The starting design was an antibody Fv directed at tRNA 2-thiouridine synthesizing protein A from Aquisalimonas. None of the designs was made or assayed, and all structures and binding effects are computed predictions.

Target sequence: MTSHFDRELDVTGLNCPLPILRTKRELVRMDAGQVLRVMATDPHAVIDFLAFTEKTANRMVDYWDTDGIYYFLVEKAD

Starting design: VH: EVQLVESGGNLVQPGGSLRLSCEVSGFTFSDYAMSWVRQAPGQGLEWLSIIYVAGHTNYAESVKDRFTISRPDSKNTLYLQMNSLRAEDTGTYFCARHDLSLLHSMDVWGQGTTVTVSS VL: DIQMTQSPSSLSASVGDRVTITCQASQDIGIFLNWYQQKPGKAPKLLIYGSSNLHTGVSSKFSGSGSGTHFTLTISSLQPEDIATYYCQQSFRLPYSFGGGTKVEIK

Structure prediction before any mutation:
């Protein structure tokens, strides 16, 4: 198993809507098929990221939490 | 058809080891997080461990450092290595699939394999 | 760690009765609460995810509600096939945890 990612974005301490807004900005700078790992502490981020990937073509590879931090693996759409 | 089939349950002595297997079919194994859940006879469900798509793992405190969850890339099989077994580990062990679109709820379960720890 | 407390631990009701089971979390878990049904000798089956979302193929007699720390599962009209133990489970933070279960029987 590999937790491959091409870029990492730390949005810990930020609350809705900042985690999504920062993620959108970072994804603009990425190539299709690249994976962004996002770190967030706002638990509402889980729902926000699922809605974001459902509404856009970007794919949620997985998410999990460790020590109060939620991690999201988001694959940039073509 | 989505299926999970556990095996490897057996009678073992306290302090012994056992490896459980969960063979999956009907879905792309690498796309789903997987858990082990146990149930002592006549008791409720106890979540034991998860392994995510990205390979991160977590364990219930009751089994931490004694049990190891794994999912080798080349197999459609989830494993639970159980060491230093105790009488309180007796029960039925289920594997379960998590679906991230269902908020990581456990949407598919196996039928379970029974582990008995007794002298 | 998050503790889940179910009530009642068991109940007995007549066919056709409306049945309500409650689940209390030791801290705010938002809507990250799932409900499972386990019939005797069988594996658990997902009924409700995210507090109120009915899983595909599950009868609409089941409904869930709540957020934060208090959640309910309702069976609108109890039938013999609903004899089971029902479990709530939080998926808000690791380690995940189940409630103690509610055994439902027919009088």
């Amino acid at each position: 198993m590999t937790s491959h990612f091409d870029r990492e974005l730390d949005v810990t301490g930020l609350n809705c809507p900042l985690p999504i807004l920062r993620t959108k900005r970072e994804l603009v700078r990425m190539d299709a098929g690249q994976v962004l790992r996002v770190m967030a502490t706002d638990p509402h981020a889980v729902i926000d990221f699922l809605a974001f990937t459902e509404k856009t073509a970007n794919r949620m590879v997985d998410y999990w939490d460790t020590d109060g931090i939620y991690y999201f693996l988001v694959e940039k759409a073509d | 058809e989505v299926q999970l089939v556990e095996s490897g349950g057996n009678l073992v002595q306290p302090g012994g080891s056992l490896r459980l297997s969960c063979e999956v079919s009907g879905f792309t194994f690498s796309d789903y997080a997987m858990s082990w859940v146990r149930q002592a006879p006549g008791q409720g469900l106890e979540w034991l461990s998860i392994i995510y798509v990205a390979g991160h793992t977590n364990y219930a405190e009751s089994v931490k450092d004694r049990f190891t969850i794994s999912r080798p890339d080349s197999k459609n099989t989830l494993y639970l290595q159980m060491n230093s077994l105790r009488a309180e580990d007796t029960g039925t062990y289920f594997c379960a699939r998590h679906d991230l679109s269902l908020l990581h709820s456990m949407d598919v379960w196996g039928q379970g394999t029974t582990v008995t720890v007794s002298s | 760690d998050i503790q889940m407390t179910q009530s009642p631990s068991s109940l007995s009701a007549s066919v056709g009765d409306r049945v309500t089971i409650t689940c209390q979390a030791s801290q705010d878990i938002g809507i990250f609460l799932n409900w499972y049904q386990q019939k005797p000798g069988k594996a658990p089956k997902l009924l409700i995810y995210g507090s109120s979302n009915l899983h595909t193929g599950v009868s609409s007699k089941f409904s869930g509600s709540g957020s934060g720390t208090h959640f309910t599962l309702t069976i609108s009209s109890l039938q013999p096939e609903d004899i089971a133990t029902y479990y709530c489970q939080q998926s808000f933070r690791l380690p995940y945890s189940f409630g103690g279960g509610t055994k439902v029987e027919i009088k």

Residues are numbered sequentially along each chain. Heavy CDR-H2 and CDR-H3 lay against a target strand, around M60, D62, Y63 and W64. Light CDR-L1 rested on target helix residues V46 and I47, while CDR-L3 reached target P43, D65 and Y70. Each variant was compared with the best design so far, called the working design.

## Variant 1: light F92L

Light F92, in CDR-L3, packed against target P43 and hydrogen-bonded to target Y70 through its backbone. Introducing F92L greatly decreased predicted affinity. No reliable pose emerged. Leucine could in principle retain the backbone bond, so the likelier loss was the flat aromatic face against the proline ring.

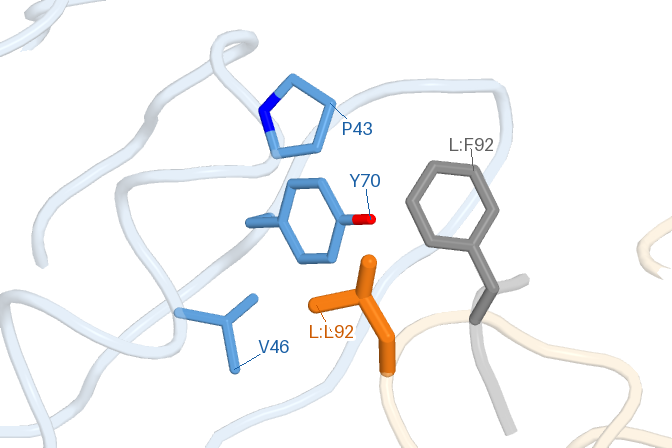
Light F92L near target P43, V46 and Y70, with the old side chain gray, the new one orange and target residues blue. Throughout, dashed lines are the polar contacts of just the one model drawn; the text goes by what most predictions agree on, which may be fewer bonds.

## Variant 2: heavy A54R/H104R

Heavy A54, in CDR-H2, lay against target S3 and W64. Heavy H104, in CDR-H3, packed on target Y63 and hydrogen-bonded to its backbone and to target D62. The computed call for A54R/H104R was much worse. The complex could not be modelled with confidence. Although arginine can pair with aspartate, either long side chain may have crowded the strand.

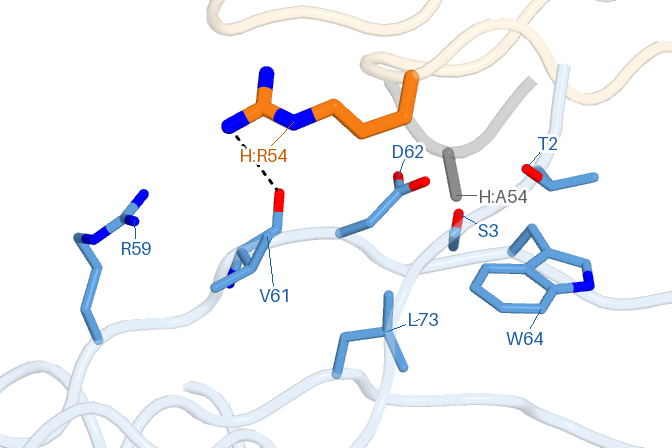
Heavy A54R near target S3, D62 and W64.

## Variant 3: heavy H56W/L103T

Heavy H56, in CDR-H2, packed against target W64, and heavy L103, in CDR-H3, only grazed target L50 and Y63. H56W/L103T sharply weakened modelled binding. The variant had no dependable placement. Tryptophan may have been too bulky, or the β-branched threonine may have reshaped CDR-H3.

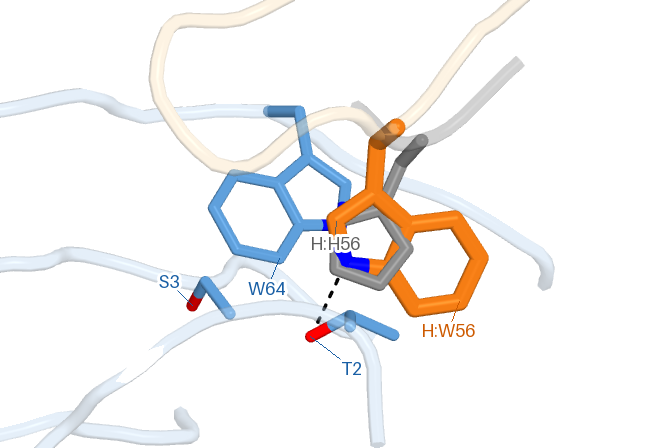
Heavy H56W near target T2, S3 and W64.

## Variant 4: heavy L103R and light F92D

Heavy L103 sat at the edge of target L50 and Y63, while light F92 covered target P43 and bonded to Y70. Compared with the working design, L103R/F92D was predicted to reduce affinity greatly. Its pose was uncertain. Both mutations put charges beside nonpolar surface, where shedding water is costly, and the ring at light 92 was again absent.

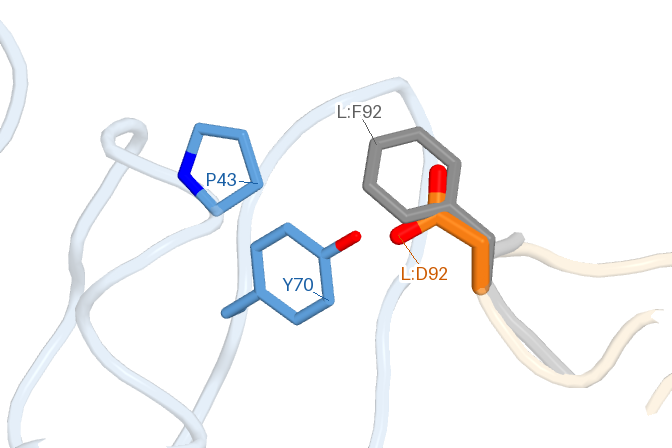
Light F92D near target P43 and Y70, with the variant laid onto the earlier design's pose.

## Variant 5: heavy Y52R/L100I

Heavy Y52, in CDR-H2, packed against target D62 and W64, and heavy L100, in CDR-H3, against target M60 and Y63. Introducing Y52R/L100I decreased predicted affinity. Heavy R52 kept its packing partners, formed a salt bridge with target D62 and hydrogen-bonded to the target Y63 backbone. However, heavy I100 reached only M60, and heavy H104 lost its bond to D62. The new polar contacts may not have repaid the loss of a ring and of nonpolar packing.

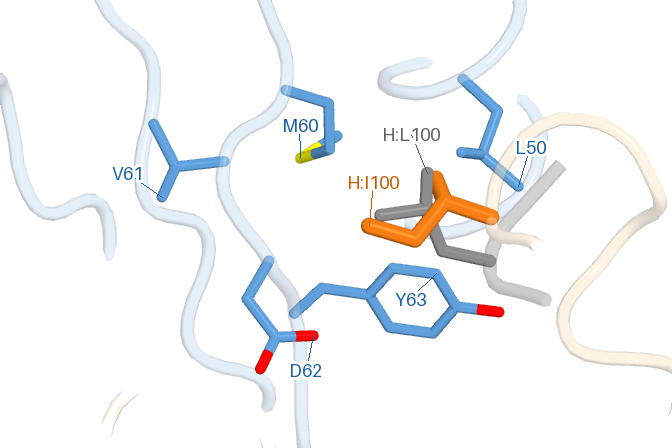
Heavy L100I near target M60, D62 and Y63.

## Variant 6: heavy L100V/L103P

Heavy L100 spanned target M60 and Y63, a residue that heavy L103 also brushed, along with L50. For L100V/L103P, the predicted call was much worse. No trustworthy complex was obtained. Valine has less reach than leucine and proline constrains the backbone, so either could have pulled CDR-H3 out of position.

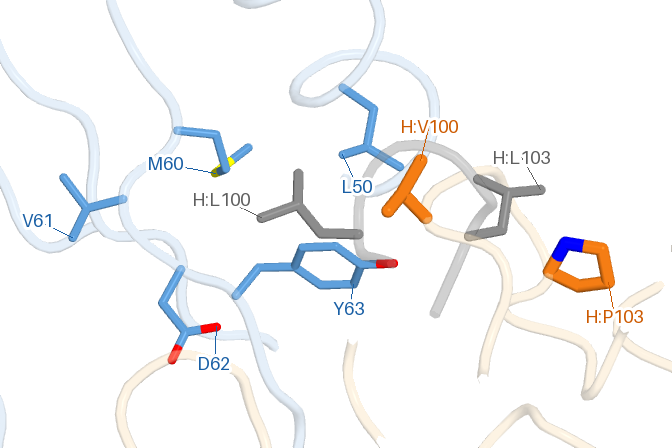
Heavy L100V/L103P near target L50, M60 and Y63.

## Variant 7: heavy Y52W/V53S

Heavy Y52 touched target D62 and W64, while neighbouring V53 packed on D62 and hydrogen-bonded to it through the backbone. Y52W/V53S strongly weakened computed binding. The binding mode was unresolved. The larger ring may have fitted poorly, or serine may have given the loop too little nonpolar support.

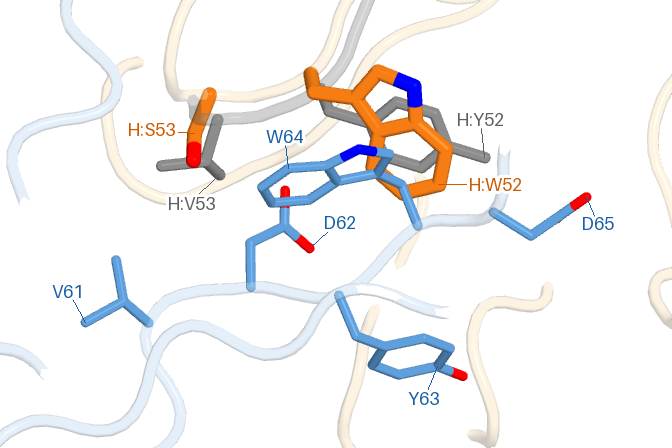
Heavy Y52W/V53S near target D62, Y63 and W64, superposed on the earlier design's pose.

## Variant 8: light R93Q

Light R93, in CDR-L3, hydrogen-bonded to target Y70. Relative to the working design, R93Q was predicted to reduce affinity substantially. The Fv found no convincing position on the target. Glutamine can also donate hydrogen bonds, which suggests that arginine's length, or its charge near the acidic target strand, mattered.

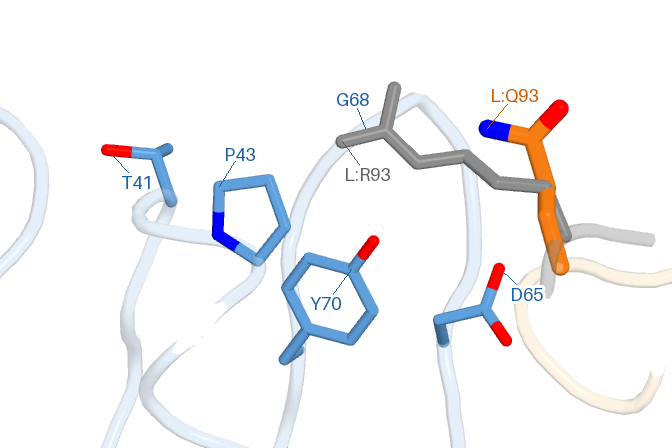
Light R93Q near target D65, G68 and Y70.

## Variant 9: heavy V53N/H56F

Heavy V53 contacted target D62 by packing and a backbone bond, and heavy H56 leaned on target W64. Introducing V53N/H56F greatly decreased modelled affinity. No pose was secure enough to interpret. As in variant 7, position 53 had become polar, but the loss of histidine's hydrogen-bonding ring nitrogens could equally have contributed.

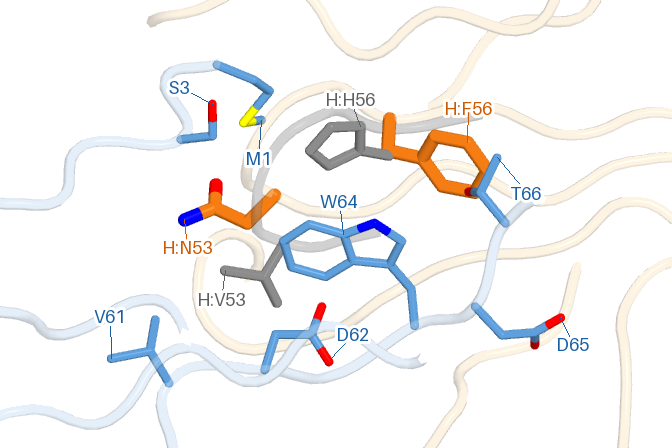
Heavy V53N/H56F near target D62, W64 and T66, overlaid on the earlier design's pose.

## Variant 10: heavy V53I and light G30Y

Heavy V53 packed on and bonded to target D62, whereas light G30, in CDR-L1, had no persistent target contact. The computed call for V53I/G30Y was better, and it became the working design. Heavy I53 kept both interactions, and light Y30 packed against target P43. Heavy A54 gained packing and a backbone bond with D62, while heavy H104 lost its bond to that residue. Covering more of the helix or reseating CDR-H2 could each explain the gain.

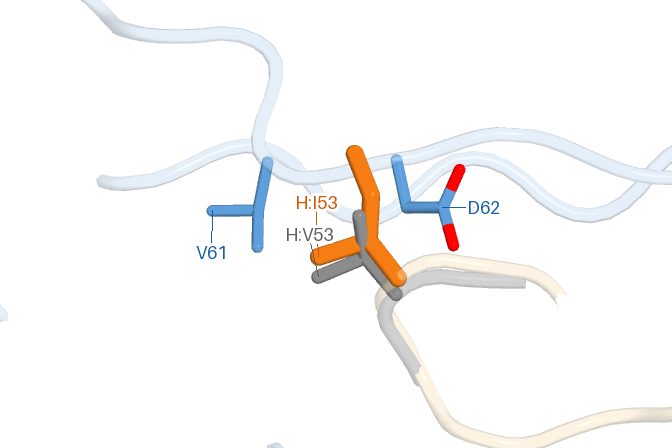
Heavy V53I near target V61 and D62.

## Variant 11: heavy A54D/L100F

Heavy A54 now packed against target S3, D62 and W64 and bonded to D62 through its backbone, while heavy L100 touched target M60 and Y63. A54D/L100F severely weakened predicted binding. The complex had no well-defined pose. An aspartate beside target D62 would be expected to repel it, although phenylalanine's bulk may also have been responsible.

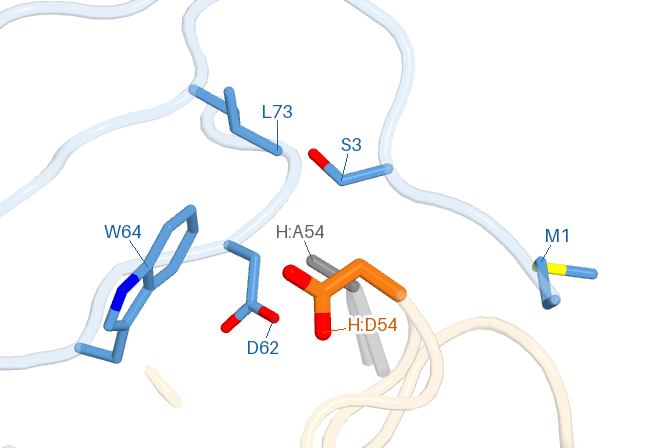
Heavy A54D near target S3, D62 and W64.

## Variant 12: heavy S101K and light Y30M

Heavy S101, in CDR-H3, made only marginal contact with target L50, and light Y30 packed on target P43. Against the working design, S101K/Y30M was predicted to enhance affinity, and both mutations were carried forward. Light M30 reached target H44 as well as P43, heavy K101 made no lasting contact, and heavy L100 gained a backbone hydrogen bond to target Y63. Flexible methionine may have followed the helix surface more closely, but an indirect effect of lysine could not be excluded.

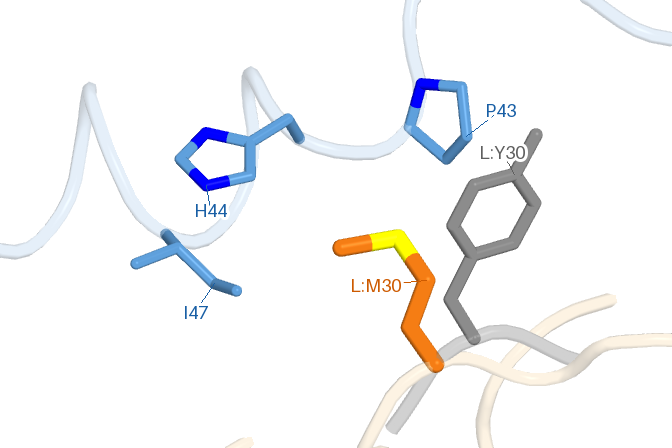
Light Y30M near target P43, H44 and I47.

## Variant 13: heavy L100F/H104L

Heavy L100 packed on target M60 and Y63, heavy H104 packed on Y63, and both hydrogen-bonded to Y63. Introducing L100F/H104L greatly decreased computed affinity. Heavy F100 added packing on target V46 and L50, and heavy L104 still touched Y63, but both hydrogen bonds disappeared. Heavy A54 also left target W64, and light L94 lost its backbone bond to target D65. Extra nonpolar contact apparently came at the expense of the fit along the strand.

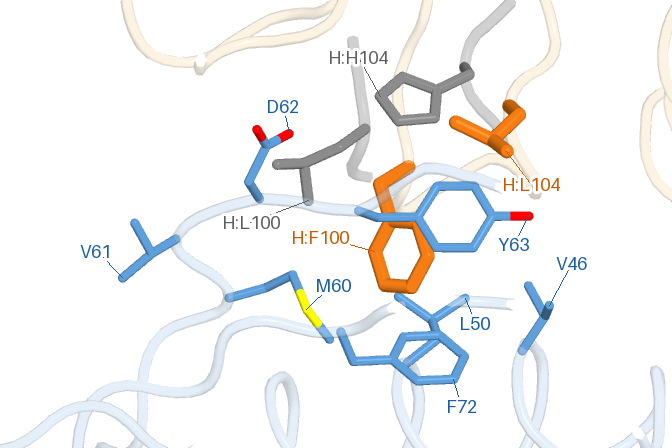
Heavy L100F/H104L near target V46, L50, M60 and Y63.

## Variant 14: heavy I53P and light F32I

Heavy I53 packed on target D62 and bonded to it through the backbone, while light F32, in CDR-L1, covered target V46 and I47. The predicted call for I53P/F32I was no appreciable difference, and the working design was retained. Proline, lacking a backbone NH, kept only the packing, and light I32 merely skimmed V46. Heavy A54 lost its D62 contacts, and heavy L100 its bond to target Y63. These losses did not explain the neutral result.

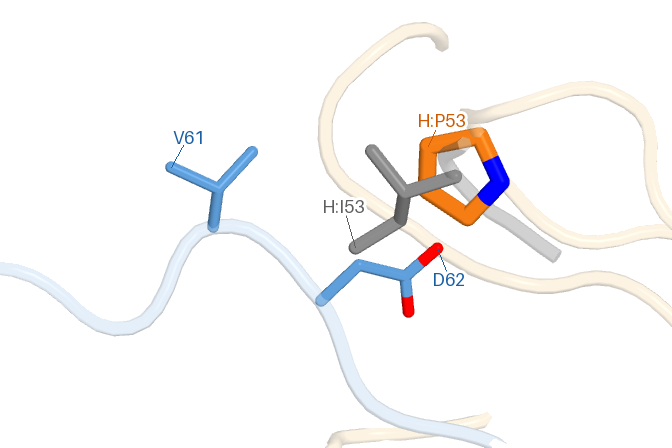
Heavy I53P near target V61 and D62.

## Variant 15: heavy Y52F

Heavy Y52 lay against target D62 and W64. Y52F improved predicted binding and was adopted into the working design. Heavy F52 packed against target Y63 and W64 instead, although heavy L100 lost its backbone bond to Y63. The tyrosine had made no hydrogen bond to the target, so removing its hydroxyl probably avoided burying a polar group and let the ring settle against the aromatic pair.

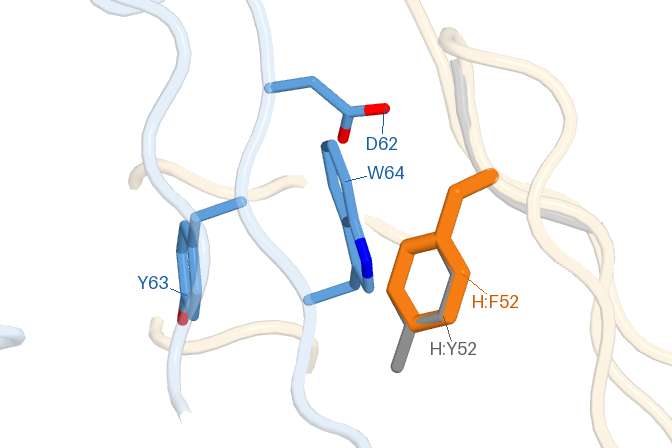
Heavy Y52F near target D62, Y63 and W64.

## Variant 16: light L94Y

Light L94, in CDR-L3, packed on target D65 and hydrogen-bonded to it through the backbone. Compared with the working design, L94Y was predicted to reduce affinity. Light Y94 kept both interactions and heavy N58 gained a bond to the D65 backbone, but heavy F52 no longer packed on target Y63. The larger side chain may have disturbed the nearby heavy-chain contacts.

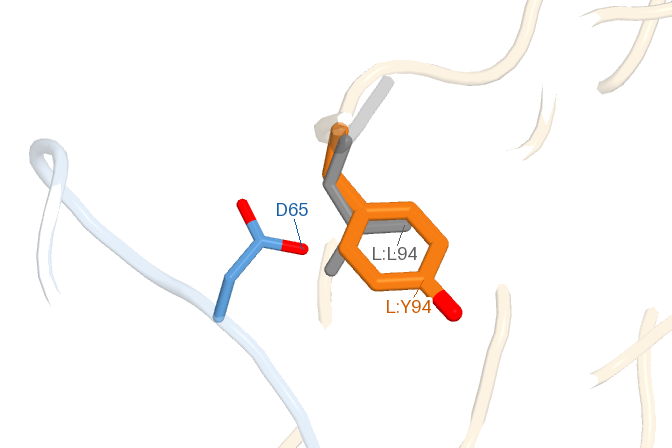
Light L94Y near target D65.

## Variant 17: heavy F52Y and light L94F

Heavy F52 rested on target Y63 and W64, and light L94 packed on and bonded to target D65. Introducing F52Y/L94F decreased modelled affinity. Heavy Y52 touched only W64, while light F94 kept its backbone bond but packed on target T66 instead. Heavy N58 and light Y96 gained bonds to D65, yet light R93 lost hold of target Y70. Reversing variant 15 probably contributed, and a ring at light 94 again coincided with lost contacts elsewhere.

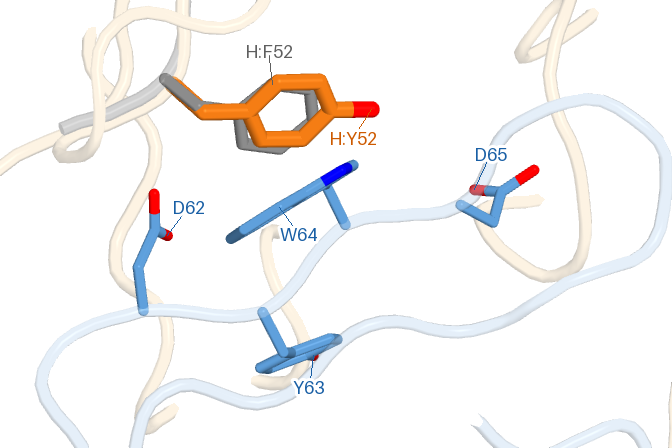
Heavy F52Y near target D62, Y63 and W64.

## Variant 18: heavy H56N and light F92L

Heavy H56 packed against target W64 and T66, while light F92 packed on target P43 and bonded to Y70. The computed call for H56N/F92L was worse. Heavy N56 retained only W64, and light L92 kept the backbone bond but lost P43. Heavy F52 shifted from target Y63 to D62, heavy H104 lost its bond to the Y63 backbone, and light R93 its bond to Y70. Consistent with variant 1, leucine seemed a poor substitute for the ring, though H56N may have shared the cost.

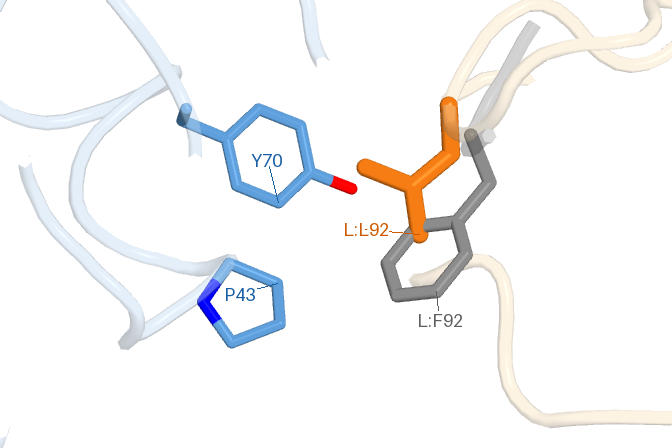
Light F92L near target P43 and Y70.

## The final design

The best design overall was variant 15, carrying heavy Y52F/V53I/S101K and light G30M relative to the start. It was predicted to bind far better than the starting design, with a confidently modelled interface.

Final design: VH: EVQLVESGGNLVQPGGSLRLSCEVSGFTFSDYAMSWVRQAPGQGLEWLSIIFIAGHTNYAESVKDRFTISRPDSKNTLYLQMNSLRAEDTGTYFCARHDLKLLHSMDVWGQGTTVTVSS VL: DIQMTQSPSSLSASVGDRVTITCQASQDIMIFLNWYQQKPGKAPKLLIYGSSNLHTGVSSKFSGSGSGTHFTLTISSLQPEDIATYYCQQSFRLPYSFGGGTKVEIK

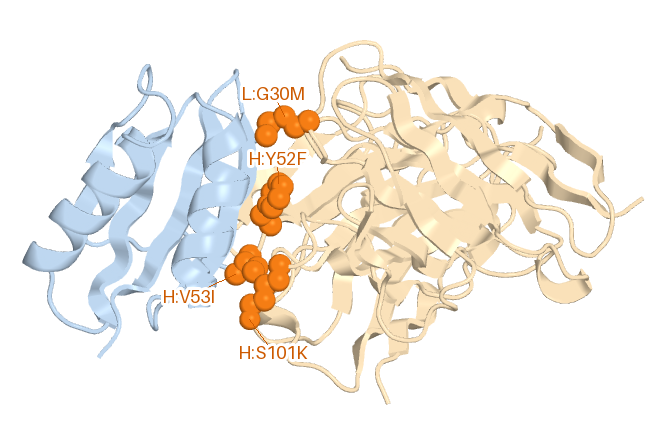
The final complex, with the target pale blue, the binder pale orange and side chains differing from the start as orange spheres.

## What the target asked of a binder

Along the target strand, the predictions favored phenylalanine at heavy 52 against Y63 and W64, with nonpolar I53 and small A54 offering backbone hydrogen bonds to D62. The best design also kept heavy H56 on W64 and T66, L100 on M60 and Y63, and H104 bonded to the Y63 backbone. Most of these preferences rested on paired mutations.

On the light chain, the predictions favored methionine at 30 over target P43 and H44, phenylalanine at 92 against P43, arginine at 93 reaching Y70, and leucine at 94 beside D65. Light I31 and F32 covered the helix at V46 and I47, although replacing F32 together with heavy I53 was tolerated.

The predictions argued against rings at light 94 and against variants carrying a charge at heavy 54, a polar residue at heavy 53, or replacements for heavy H56, L100, L103 or H104. An added salt bridge or broader packing was not sufficient, and close fit against the strand and the start of the helix appeared to matter more.